# Changing an antibody Fv against a Cuscuta epithymum glutaredoxin domain-containing protein

The target was a glutaredoxin domain-containing protein from Cuscuta epithymum.

Target sequence: MAEMVNDLANEHPVVLFRKDEECCQCESIISLVQGNYGASLQIYNLDEQEEGDAMKEHLQSLGQLPAVYMGGNHLGSTEELLSMSITGTLKPTLLQVGAIFL

Starting Fv, numbered sequentially along each chain (H: marks heavy-chain residues, L: light-chain residues, and target residues have no prefix): VH: QVQLVESGGGLIQPGGSLRLSCAVSGFTVSKYYMTWVRQAPGKGLEWVSVINRDGETKYADSVVGRFTISRDNSKNTLYLQMNSLRAEDTAVYYCASPGGPYSYVALFAYWGQGTLVTVSS VL: DIQMTQSPSTLSASVGDRVTITCRASQSISSFLAWYQQKPGKAPKLLIYDASTLQSGVPSRFSGSGSGTEFTLTISSLQPDDFATYYCQQYWEPYPPTFGQGTKVDIK

Predicted complex (target, then binder):
Amino acid sequence: MAEMVNDLANEHPVVLFRKDEECCQCESIISLVQGNYGASLQIYNLDEQEEGDAMKEHLQSLGQLPAVYMGGNHLGSTEELLSMSITGTLKPTLLQVGAIFL
Amino acid sequence: QVQLVESGGGLIQPGGSLRLSCAVSGFTVSKYYMTWVRQAPGKGLEWVSVINRDGETKYADSVVGRFTISRDNSKNTLYLQMNSLRAEDTAVYYCASPGGPYSYVALFAYWGQGTLVTVSS
Amino acid sequence: DIQMTQSPSTLSASVGDRVTITCRASQSISSFLAWYQQKPGKAPKLLIYDASTLQSGVPSRFSGSGSGTEFTLTISSLQPDDFATYYCQQYWEPYPPTFGQGTKVDIK
Repeated sequence: MAEMVNDLANEHPVVLFRKDEECCQCESIISLVQGNYGASLQIYNLDEQEEGDAMKEHLQSLGQLPAVYMGGNHLGSTEELLSMSITGTLKPTLLQVGAIFL
Repeated sequence: QVQLVESGGGLIQPGGSLRLSCAVSGFTVSKYYMTWVRQAPGKGLEWVSVINRDGETKYADSVVGRFTISRDNSKNTLYLQMNSLRAEDTAVYYCASPGGPYSYVALFAYWGQGTLVTVSS
Repeated sequence: DIQMTQSPSTLSASVGDRVTITCRASQSISSFLAWYQQKPGKAPKLLIYDASTLQSGVPSRFSGSGSGTEFTLTISSLQPDDFATYYCQQYWEPYPPTFGQGTKVDIK
């Protein structure tokens, strides 16, 4: 199951895995990445995915949902994304993984 | 095993044109950001151009409007078309890539051996 | 563009010496810094990224340090294979990334 999650995470520069669209925490993540930086963000609703329950269990073993991958790497927590924004390293990282080109 | 092999360098007069090739093996060229970097004889490294996974391109100010980066996915090959060549374009031209398809795009883990372009009367 | 300035331009050293090369950025680049080694007639080789992380296959005598605007590359005990030119490169801004002017390490 880790392989399936990693495959999806490696198809886009930034990936958000969430249970469904009712994710309140996800609005701040989406607003920060897409809204503030215009960066490419792929969102997967795990309730809509084949093997979604198994993927949820795997992701929860790594951390909490919602889960964010950047450049194919799992961020340890979504708080790390906010910390990167505060320290000013988020935009350079988004540029480097290819989520922003212009 | 990843290998990048440049070719097409040579001696050309100012105002001339030349096309460089970079044959890629070990990965699919369209899945990686691909970059040209040049080095004038006895000088440092200068970024020239990049093509992203979607085929969008960026160029250094010194070459924009004269050089065109492109790729042929069926041949797994990167190109640099150089037009209106000038003496200051004399350099060894390297193709370079990141270590993975979503690795940092300007962190160059793979390099070819380079091909020399000399622009002289 | 972010200007990268290396020092010294050239140094002479003997096998076994400790060698230190300095790189300064014109603005903060956090830890978005790479070091490359280049031998005559060869392509650059990535040594260090993220200011201090060794690339796979790079000998442990190489180390990097620094953050913000000042960075160092250290070779703890110089070997014959280490006589080369070394370049720092920022990747804080990737369009364009920029390189230092290089530091040539010559045999004394």

Every structure and every effect on binding described here was computed rather than measured.

## Variant 1

The first change was H:p.Glu56Ile, in CDR-H2, where the glutamate lay against the target's Phe101. The variant came out behind the starting design in the prediction, so that design remained the parent.

Isoleucine still touched Phe101, and the contacts did not explain the loss. A greasier side chain beside this ring was apparently no advantage in itself.

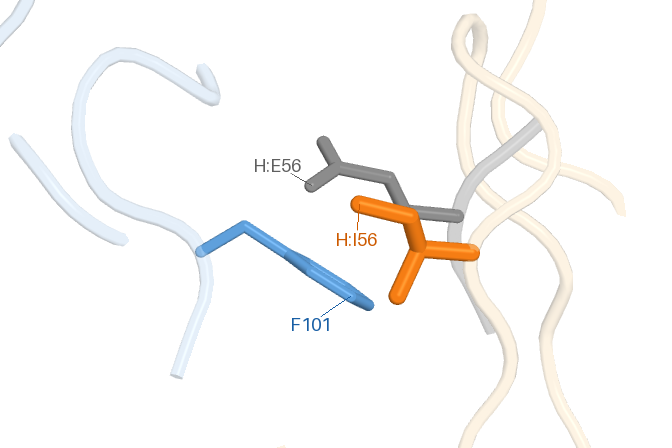
H:p.Glu56Ile beside Phe101, with the old side chain in gray, the new one in orange and the target in blue. The close-ups each come from a single predicted structure, whose polar contacts are dashed; only those that persist from model to model count as bonds in the text.

## Variant 2

Two changes came together, H:p.Tyr33Asn in CDR-H1 and H:p.Ala106Ser in CDR-H3. The tyrosine had rested on Gly98 and Phe101, while the alanine hydrogen-bonded to Gln96 through its backbone. The pair was predicted to stabilize the complex, and this variant became the parent.

H:Asn33 made no lasting contact with the target. H:Ser106 kept the backbone bond and added a side-chain hydrogen bond to Gln96, and L:Phe32 moved its contact from Gln96 to Thr89. A small hydroxyl offering the glutamine amide another partner was a plausible source of the gain, but neither change was tested alone.

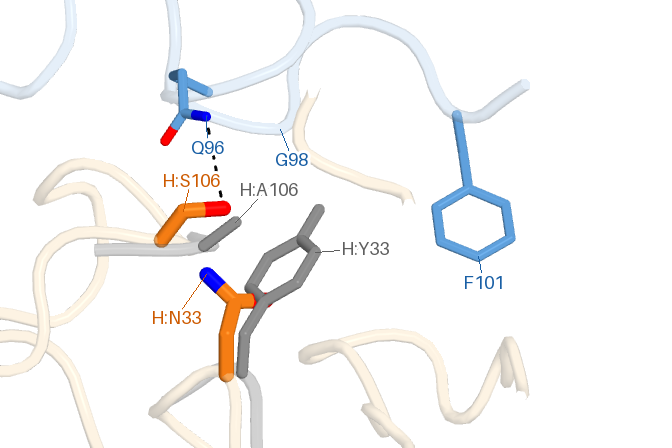
H:p.Ala106Ser and H:p.Tyr33Asn with the target's Gln96, Gly98 and Phe101.

## Variant 3

H:p.Tyr102His altered a CDR-H3 tyrosine that spread across Asn10, Glu11, His12, Pro13 and Gly71 and hydrogen-bonded to the Glu11 backbone. It was predicted to diminish binding and was not kept.

Histidine touched only Gly71 and Gly72. The smaller, more polar ring had let go of the whole stretch from Asn10 to Pro13, which probably accounted for the loss.

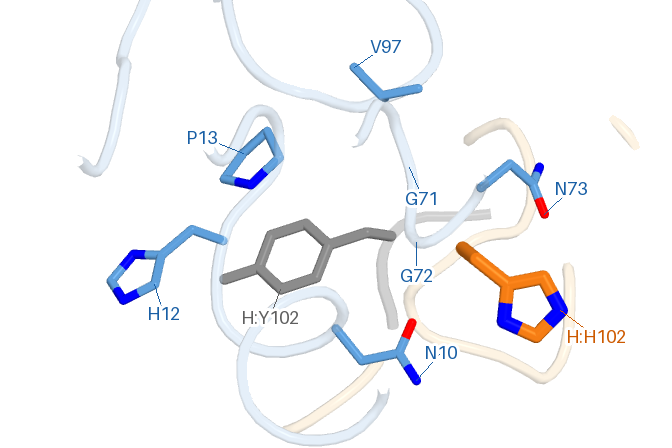
H:p.Tyr102His among target residues including Asn10, His12, Pro13, Gly71 and Gly72.

## Variant 4

This variant combined H:p.Glu56Gln with H:p.Tyr102Val. In the parent, the glutamate touched Phe101, and the tyrosine covered Gly71 and the stretch from Asn10 to Pro13. The combination came out ahead in the prediction, and both changes were carried forward.

H:Gln56 stayed on Phe101. H:Val102 held Asn10, His12, Pro13 and Gly71, and although it gave up Glu11, H:Arg53 now hydrogen-bonded to that residue's backbone. Unlike histidine, the compact hydrophobic valine preserved most of the patch, suggesting that coverage mattered more than an aromatic ring. Removing the charge at H:56 may also have helped against this acidic target, but the two effects could not be separated.

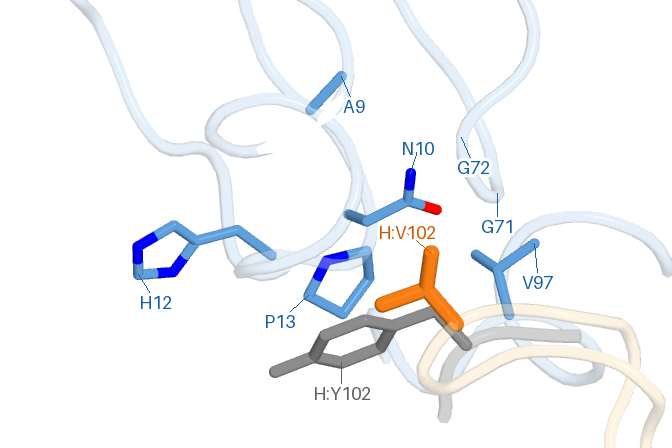
H:p.Tyr102Val with nearby target residues, including Asn10, His12, Pro13 and Gly71.

## Variant 5

In CDR-L3, L:p.Tyr95Ile replaced a tyrosine that leaned on Phe101. The change was predicted to destabilize the complex severely, and the parent stood.

The variant could not be placed on the target with confidence, so there were no new contacts to interpret. One possibility was that a short, branched side chain could not replace the ring in supporting Phe101 or the neighbouring antibody loops.

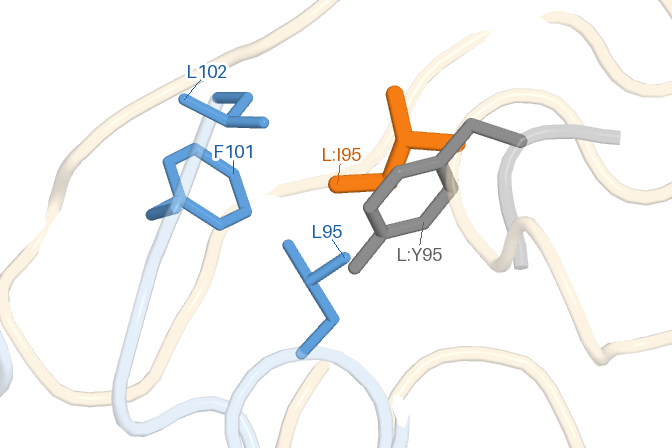
L:p.Tyr95Ile with the target's Leu95, Phe101 and Leu102.

## Variant 6

H:p.Pro101Leu changed a CDR-H3 proline that only grazed Asn10. This variant came out far behind the parent in the prediction.

Leucine found no steady contact, and its neighbour H:Val102 lost Asn10 and His12. H:Ser103 gained a hydrogen bond to the Gly71 backbone, H:Val50 reached Phe101, and H:Lys58 traded its hydrogen bond to the Leu102 backbone for packing. Proline restricts the backbone, so its likely role was to shape the loop and present H:Val102 to the target.

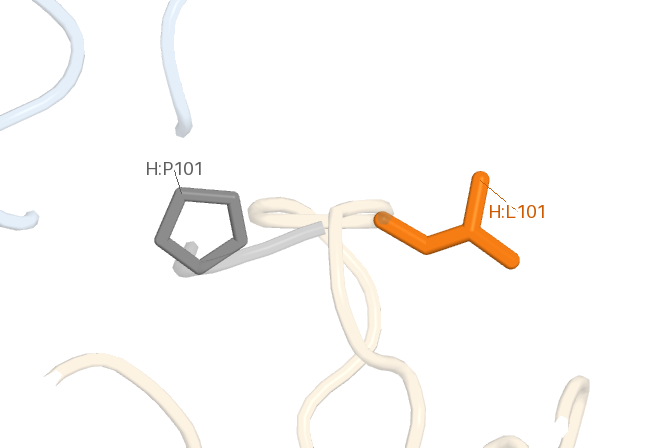
H:p.Pro101Leu, with the parent laid onto the new pose and no target residue near enough to draw.

## Variant 7

H:p.Tyr104Asn and H:p.Ser106Tyr were made together in CDR-H3. The tyrosine had lain along Thr93, Gln96 and Val97 on a target helix, and the serine had bonded to Gln96 through both backbone and side chain. Binding was predicted to diminish sharply, and neither change was kept.

No reliable model of the complex emerged. The pair removed a broad packing surface and put a bulky ring where a small residue had fitted against Gln96, and either could have been damaging.

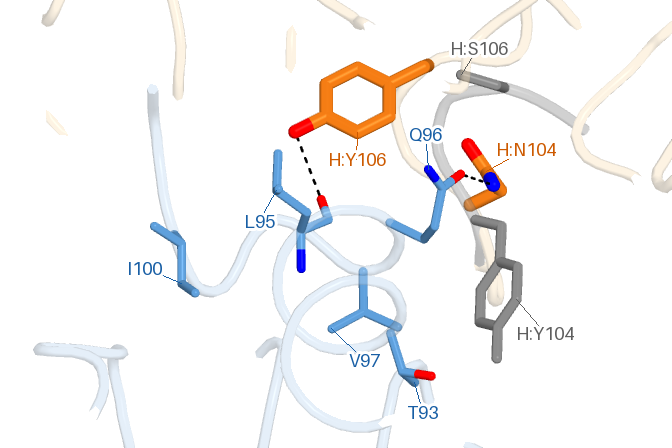
H:p.Tyr104Asn and H:p.Ser106Tyr with target residues including Thr93, Gln96 and Val97.

## Variant 8

Next came L:p.Pro94Gln, at a CDR-L3 proline that contacted the target's Leu95. The prediction put it behind the parent.

Glutamine made no persistent contact. L:Phe32 picked up Thr93, but L:Trp92 lost Thr89, L:Tyr95 lost Phe101, and H:Ser106 lost its side-chain bond to Gln96. Such scattered losses suggested that the proline helped hold CDR-L3 in shape as well as supplying a nonpolar contact.

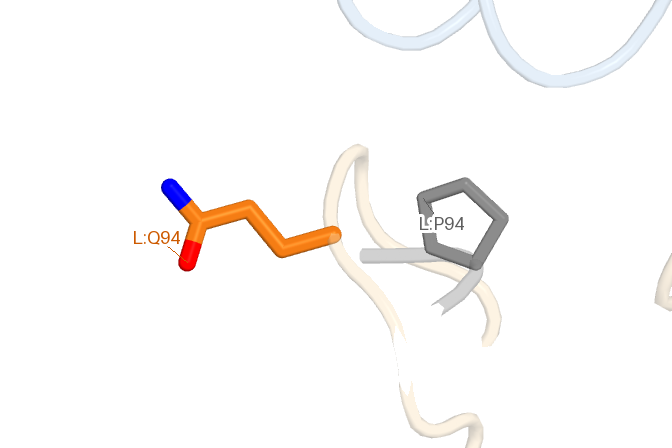
L:p.Pro94Gln, with the parent superposed on the new pose and no target residue within drawing range.

## Variant 9

H:p.Tyr104Gln was paired with L:p.Tyr91Thr. The heavy-chain tyrosine had covered Thr93, Gln96 and Val97, while the CDR-L3 tyrosine packed against Gln96 and bonded to it through its backbone. Together the changes were predicted to destabilize the complex greatly, and they were dropped.

Both new residues merely brushed Gln96, and the Fv shifted on the target. H:Val102 lost Asn10, His12 and Pro13, though H:Val50, H:Lys58 and H:Ser103 gained contacts with Phe101, Leu102 and Gly71, respectively. Taking two rings away from Gln96 probably loosened the hold on the helix, with each change's share unknown.

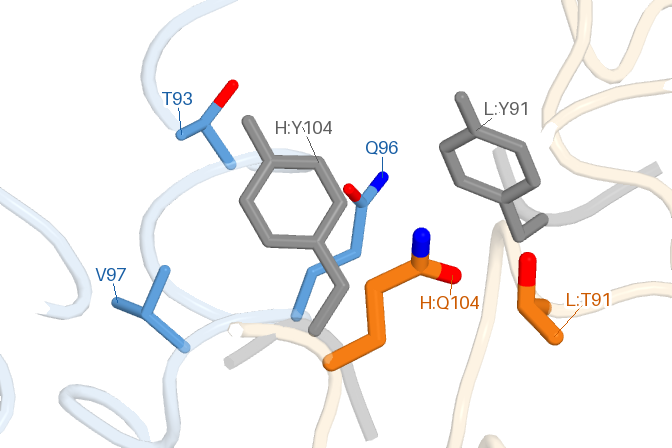
H:p.Tyr104Gln and L:p.Tyr91Thr beside Thr93, Gln96 and Val97.

## Variant 10

L:p.Trp92Ser replaced the CDR-L3 tryptophan that sat over Thr89 and Pro92. In the prediction, the variant fell far behind the parent.

Serine had no stable contact with the target. Across the interface, H:Val102 also lost Asn10, His12 and Pro13, while H:Lys58 gained packing against Leu102. Aromatic faces pack well on proline rings, and this one may have helped seat the entire Fv.

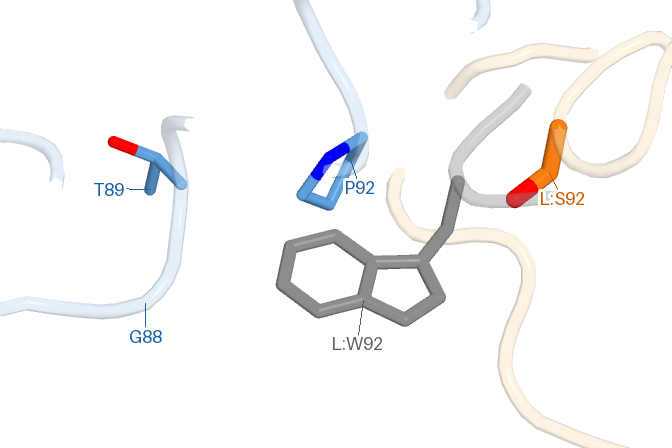
L:p.Trp92Ser with the target's Gly88, Thr89 and Pro92.

## Variant 11

Here H:p.Val105Pro accompanied L:p.Tyr95Phe. The CDR-H3 valine had packed against Gln96 and used its backbone to bond with both the backbone and side chain of that residue. The tyrosine had touched Phe101. The pair was predicted to diminish binding steeply and was discarded.

The pose moved, leaving H:Pro105 against Leu95 and Gly98 with no bonds to Gln96. H:Tyr104 and L:Phe32 now reached Leu95, H:Val102 lost Asn10 and His12, and L:Phe95 retained Phe101. Proline lacks a backbone NH and constrains the loop, making it the likelier cause, although a cost from losing the tyrosine hydroxyl could not be excluded.

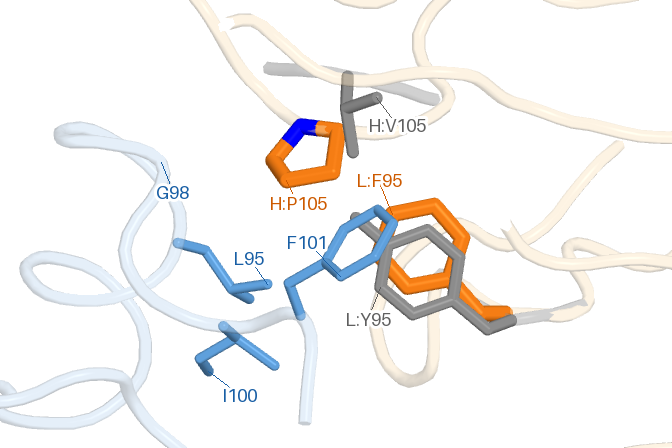
H:p.Val105Pro and L:p.Tyr95Phe near the target's Leu95, Gly98, Ile100 and Phe101, with the parent laid onto the new pose.

## Variant 12

H:p.Gly99Ser added a side chain at a CDR-H3 position with no steady target contact. It was predicted to boost binding, and the variant became the new parent.

Serine did not engage the target either. The only contact difference was that H:Lys58 packed against Leu102 instead of bonding to its backbone, which hardly explained the gain. Serine may have limited the loop's flexibility in a useful way.

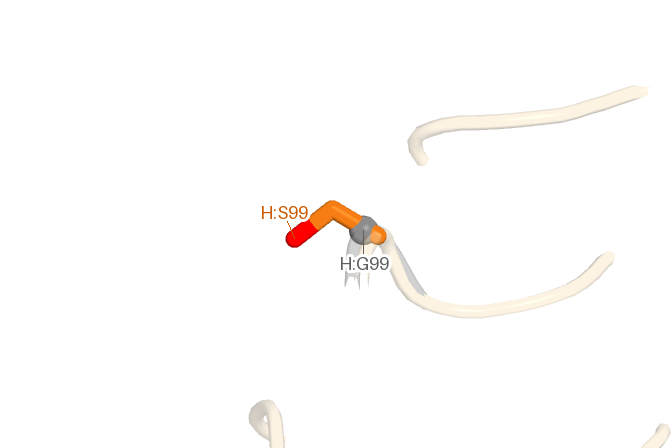
H:p.Gly99Ser, with no target residue close enough to be shown.

## Variant 13

In CDR-L1, L:p.Phe32His exchanged the ring that rested on Thr89 and Pro92. The change was predicted to destabilize the complex and was not retained.

Histidine only skimmed Thr93, while H:Lys58 regained its bond to the Leu102 backbone. The proline ring and threonine methyl group present a nonpolar surface, which probably suited phenylalanine better than a smaller, polar imidazole.

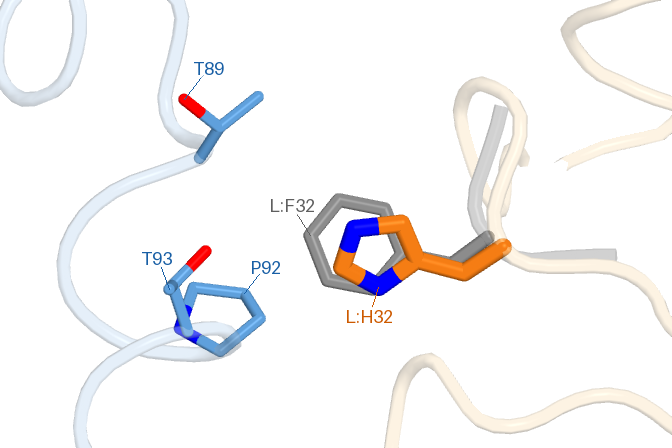
L:p.Phe32His beside Thr89, Pro92 and Thr93.

## Variant 14

L:p.Tyr91Leu and L:p.Trp92Phe changed adjacent CDR-L3 residues. The tyrosine had both packed against Gln96 and bonded to it through its backbone, and the tryptophan had covered Thr89 and Pro92. The variant came out about level in the prediction, so the parent was retained.

L:Leu91 kept the backbone bond without the packing, and L:Phe92 kept Pro92 alone. L:Pro94 gained Gln96, H:Lys58 bonded to the Leu102 backbone, and H:Tyr104 lost Thr93. Set beside the serine in variant 10, this suggested that a ring on Pro92 supplied much of what L:92 needed.

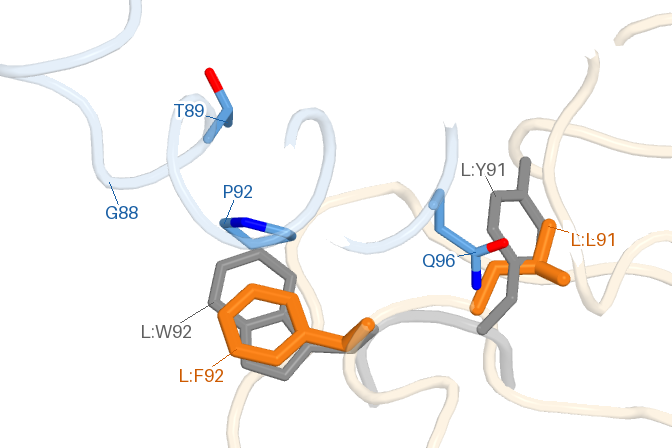
L:p.Trp92Phe and L:p.Tyr91Leu with Gly88, Thr89, Pro92 and Gln96.

## Variant 15

H:p.Ser106Glu was combined with L:p.Phe32Asn. The serine had made two hydrogen bonds to Gln96, and the phenylalanine had lain on Thr89 and Pro92. The prediction placed this variant far behind the parent.

Its binding geometry was too uncertain to read. Glutamate may have crowded Gln96 or buried a charge, and asparagine offered little nonpolar surface for Pro92, but the blame could not be divided.

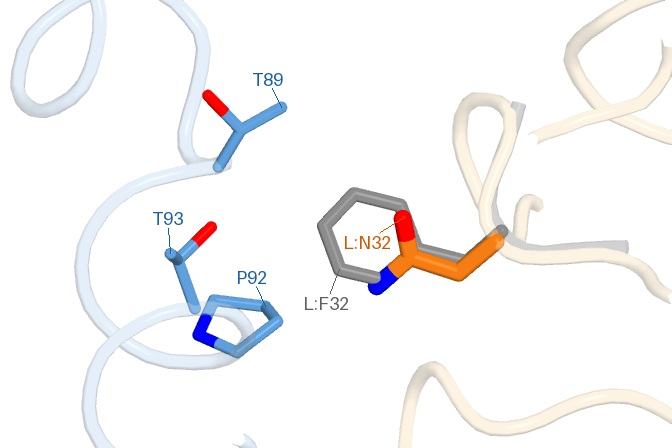
L:p.Phe32Asn near Thr89, Pro92 and Thr93, with the variant laid onto the parent's pose.

## Variant 16

This variant carried H:p.Gln56Leu and H:p.Tyr104Ser. The glutamine had touched Phe101, and the tyrosine had spanned Thr93, Gln96 and Val97. The changes were predicted to diminish binding greatly, and both were left behind.

H:Leu56 remained on Phe101, whereas H:Ser104 reached only Gln96. H:Lys58 again bonded to the Leu102 backbone. Reduced coverage of the helix seemed the likelier problem, though leucine could have contributed, given how isoleucine had fared at H:56.

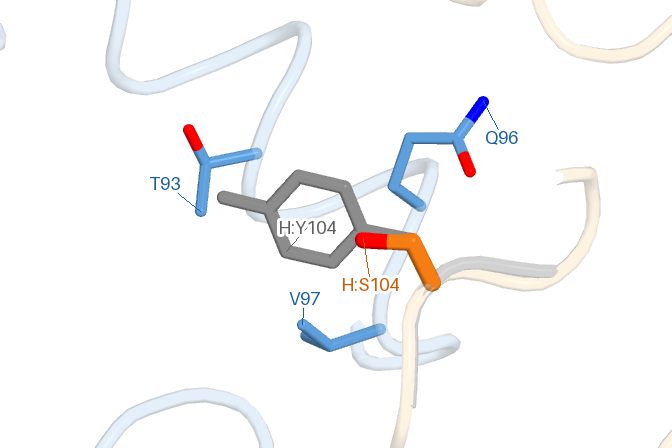
H:p.Tyr104Ser with the target's Thr93, Gln96 and Val97.

## Variant 17

H:p.Tyr104Asn was now made alone, replacing the ring that lay across Thr93, Gln96 and Val97. It was predicted to destabilize the complex strongly, and the parent stayed.

Asparagine formed a hydrogen bond to Gln96, as did the backbone of L:Trp92, while L:Phe32 gained Gln96 and H:Val50 gained Phe101. However, H:Val105 and H:Ser106 each lost a backbone bond to Gln96, and H:Val105 lost its packing there. The tyrosine thus appeared both to cover the helix and to position the following residues. Its loss alone might have been enough to account for variant 7.

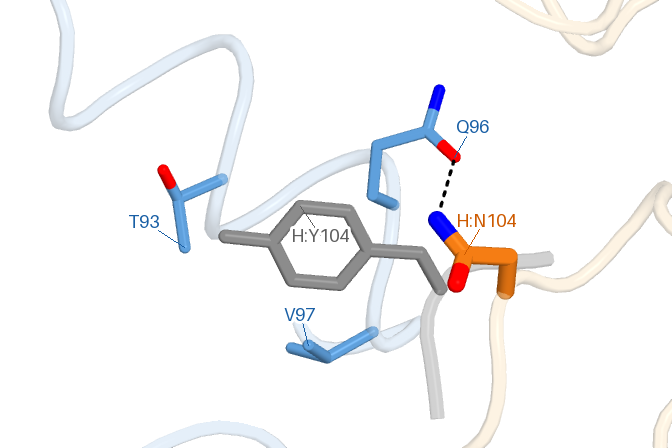
H:p.Tyr104Asn beside Thr93, Gln96 and Val97.

## Variant 18

H:p.Arg53Lys in CDR-H2 came with L:p.Phe32Gln. The arginine had bonded to the Glu11 backbone, and the phenylalanine had contacted Thr89 and Pro92. The pair came out far behind in the prediction and was not adopted.

Lysine preserved the Glu11 bond, but L:Gln32 lay against Gln96 instead of Thr89 and Pro92. H:Tyr104 lost Thr93, and H:Val105 and H:Ser106 each lost a backbone bond to Gln96. New contacts, including a bond from the L:Trp92 backbone to Gln96, evidently did not compensate. Variant 13 pointed toward the loss of phenylalanine as a cause, although lysine was never tested alone.

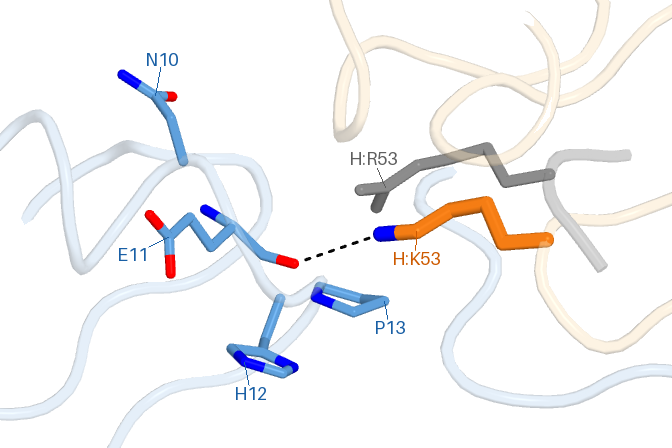
H:p.Arg53Lys with the target's Asn10, Glu11, His12 and Pro13.

## The resulting design and what the target wanted

The best design was variant 12, which carried H:p.Tyr33Asn, H:p.Glu56Gln, H:p.Gly99Ser, H:p.Tyr102Val and H:p.Ala106Ser with an unchanged light chain. It came out far ahead of the starting Fv in the prediction, and its interface was modelled with confidence.

Final sequence: VH: QVQLVESGGGLIQPGGSLRLSCAVSGFTVSKYNMTWVRQAPGKGLEWVSVINRDGQTKYADSVVGRFTISRDNSKNTLYLQMNSLRAEDTAVYYCASPSGPVSYVSLFAYWGQGTLVTVSS VL: DIQMTQSPSTLSASVGDRVTITCRASQSISSFLAWYQQKPGKAPKLLIYDASTLQSGVPSRFSGSGSGTEFTLTISSLQPDDFATYYCQQYWEPYPPTFGQGTKVDIK

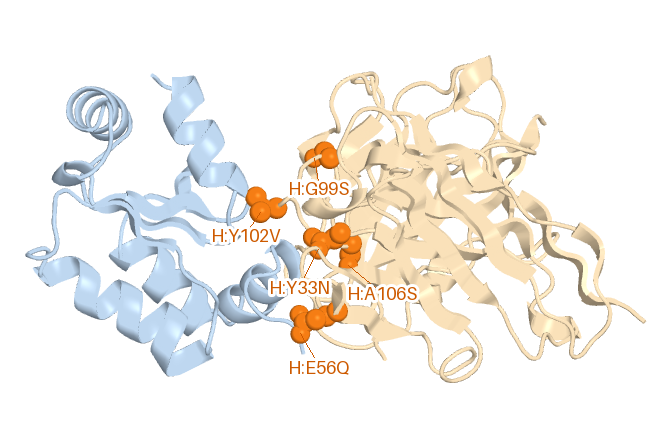
The whole final complex, with the target in pale blue, the binder in pale orange and the side chains that differ from the start as orange spheres.

The predictions favored a binder built around Gln96 and its helix. That meant a tyrosine at H:104 across Thr93, Gln96 and Val97, backbone hydrogen bonds from H:105, H:106 and L:91, and a small residue at H:106, where serine added another bond. Over Thr89 and Pro92, they favored hydrophobic aromatic rings at L:32 and L:92. Phenylalanine at L:92 was tolerated together with leucine at L:91.

On the patch formed by Asn10, His12, Pro13 and Gly71, the favored arrangement was valine at H:102, with H:Arg53 bonding to the nearby Glu11 backbone. Around Phe101, it was L:Tyr95 together with the polar side chains of H:Asn52, H:Gln56 and H:Lys58, while the best design did without the ring at H:33. Prolines at H:101 and L:94 and serine at H:99 were also preferred, probably for their effects on loop shape.

The predictions argued against smaller polar replacements for the rings at H:104, L:32 and L:92, even where a new hydrogen bond formed, and against histidine at H:102 or isoleucine at H:56 or L:95. Proline at H:105 and bulky or charged residues at H:106 also looked unfavorable, though that evidence came only from paired changes.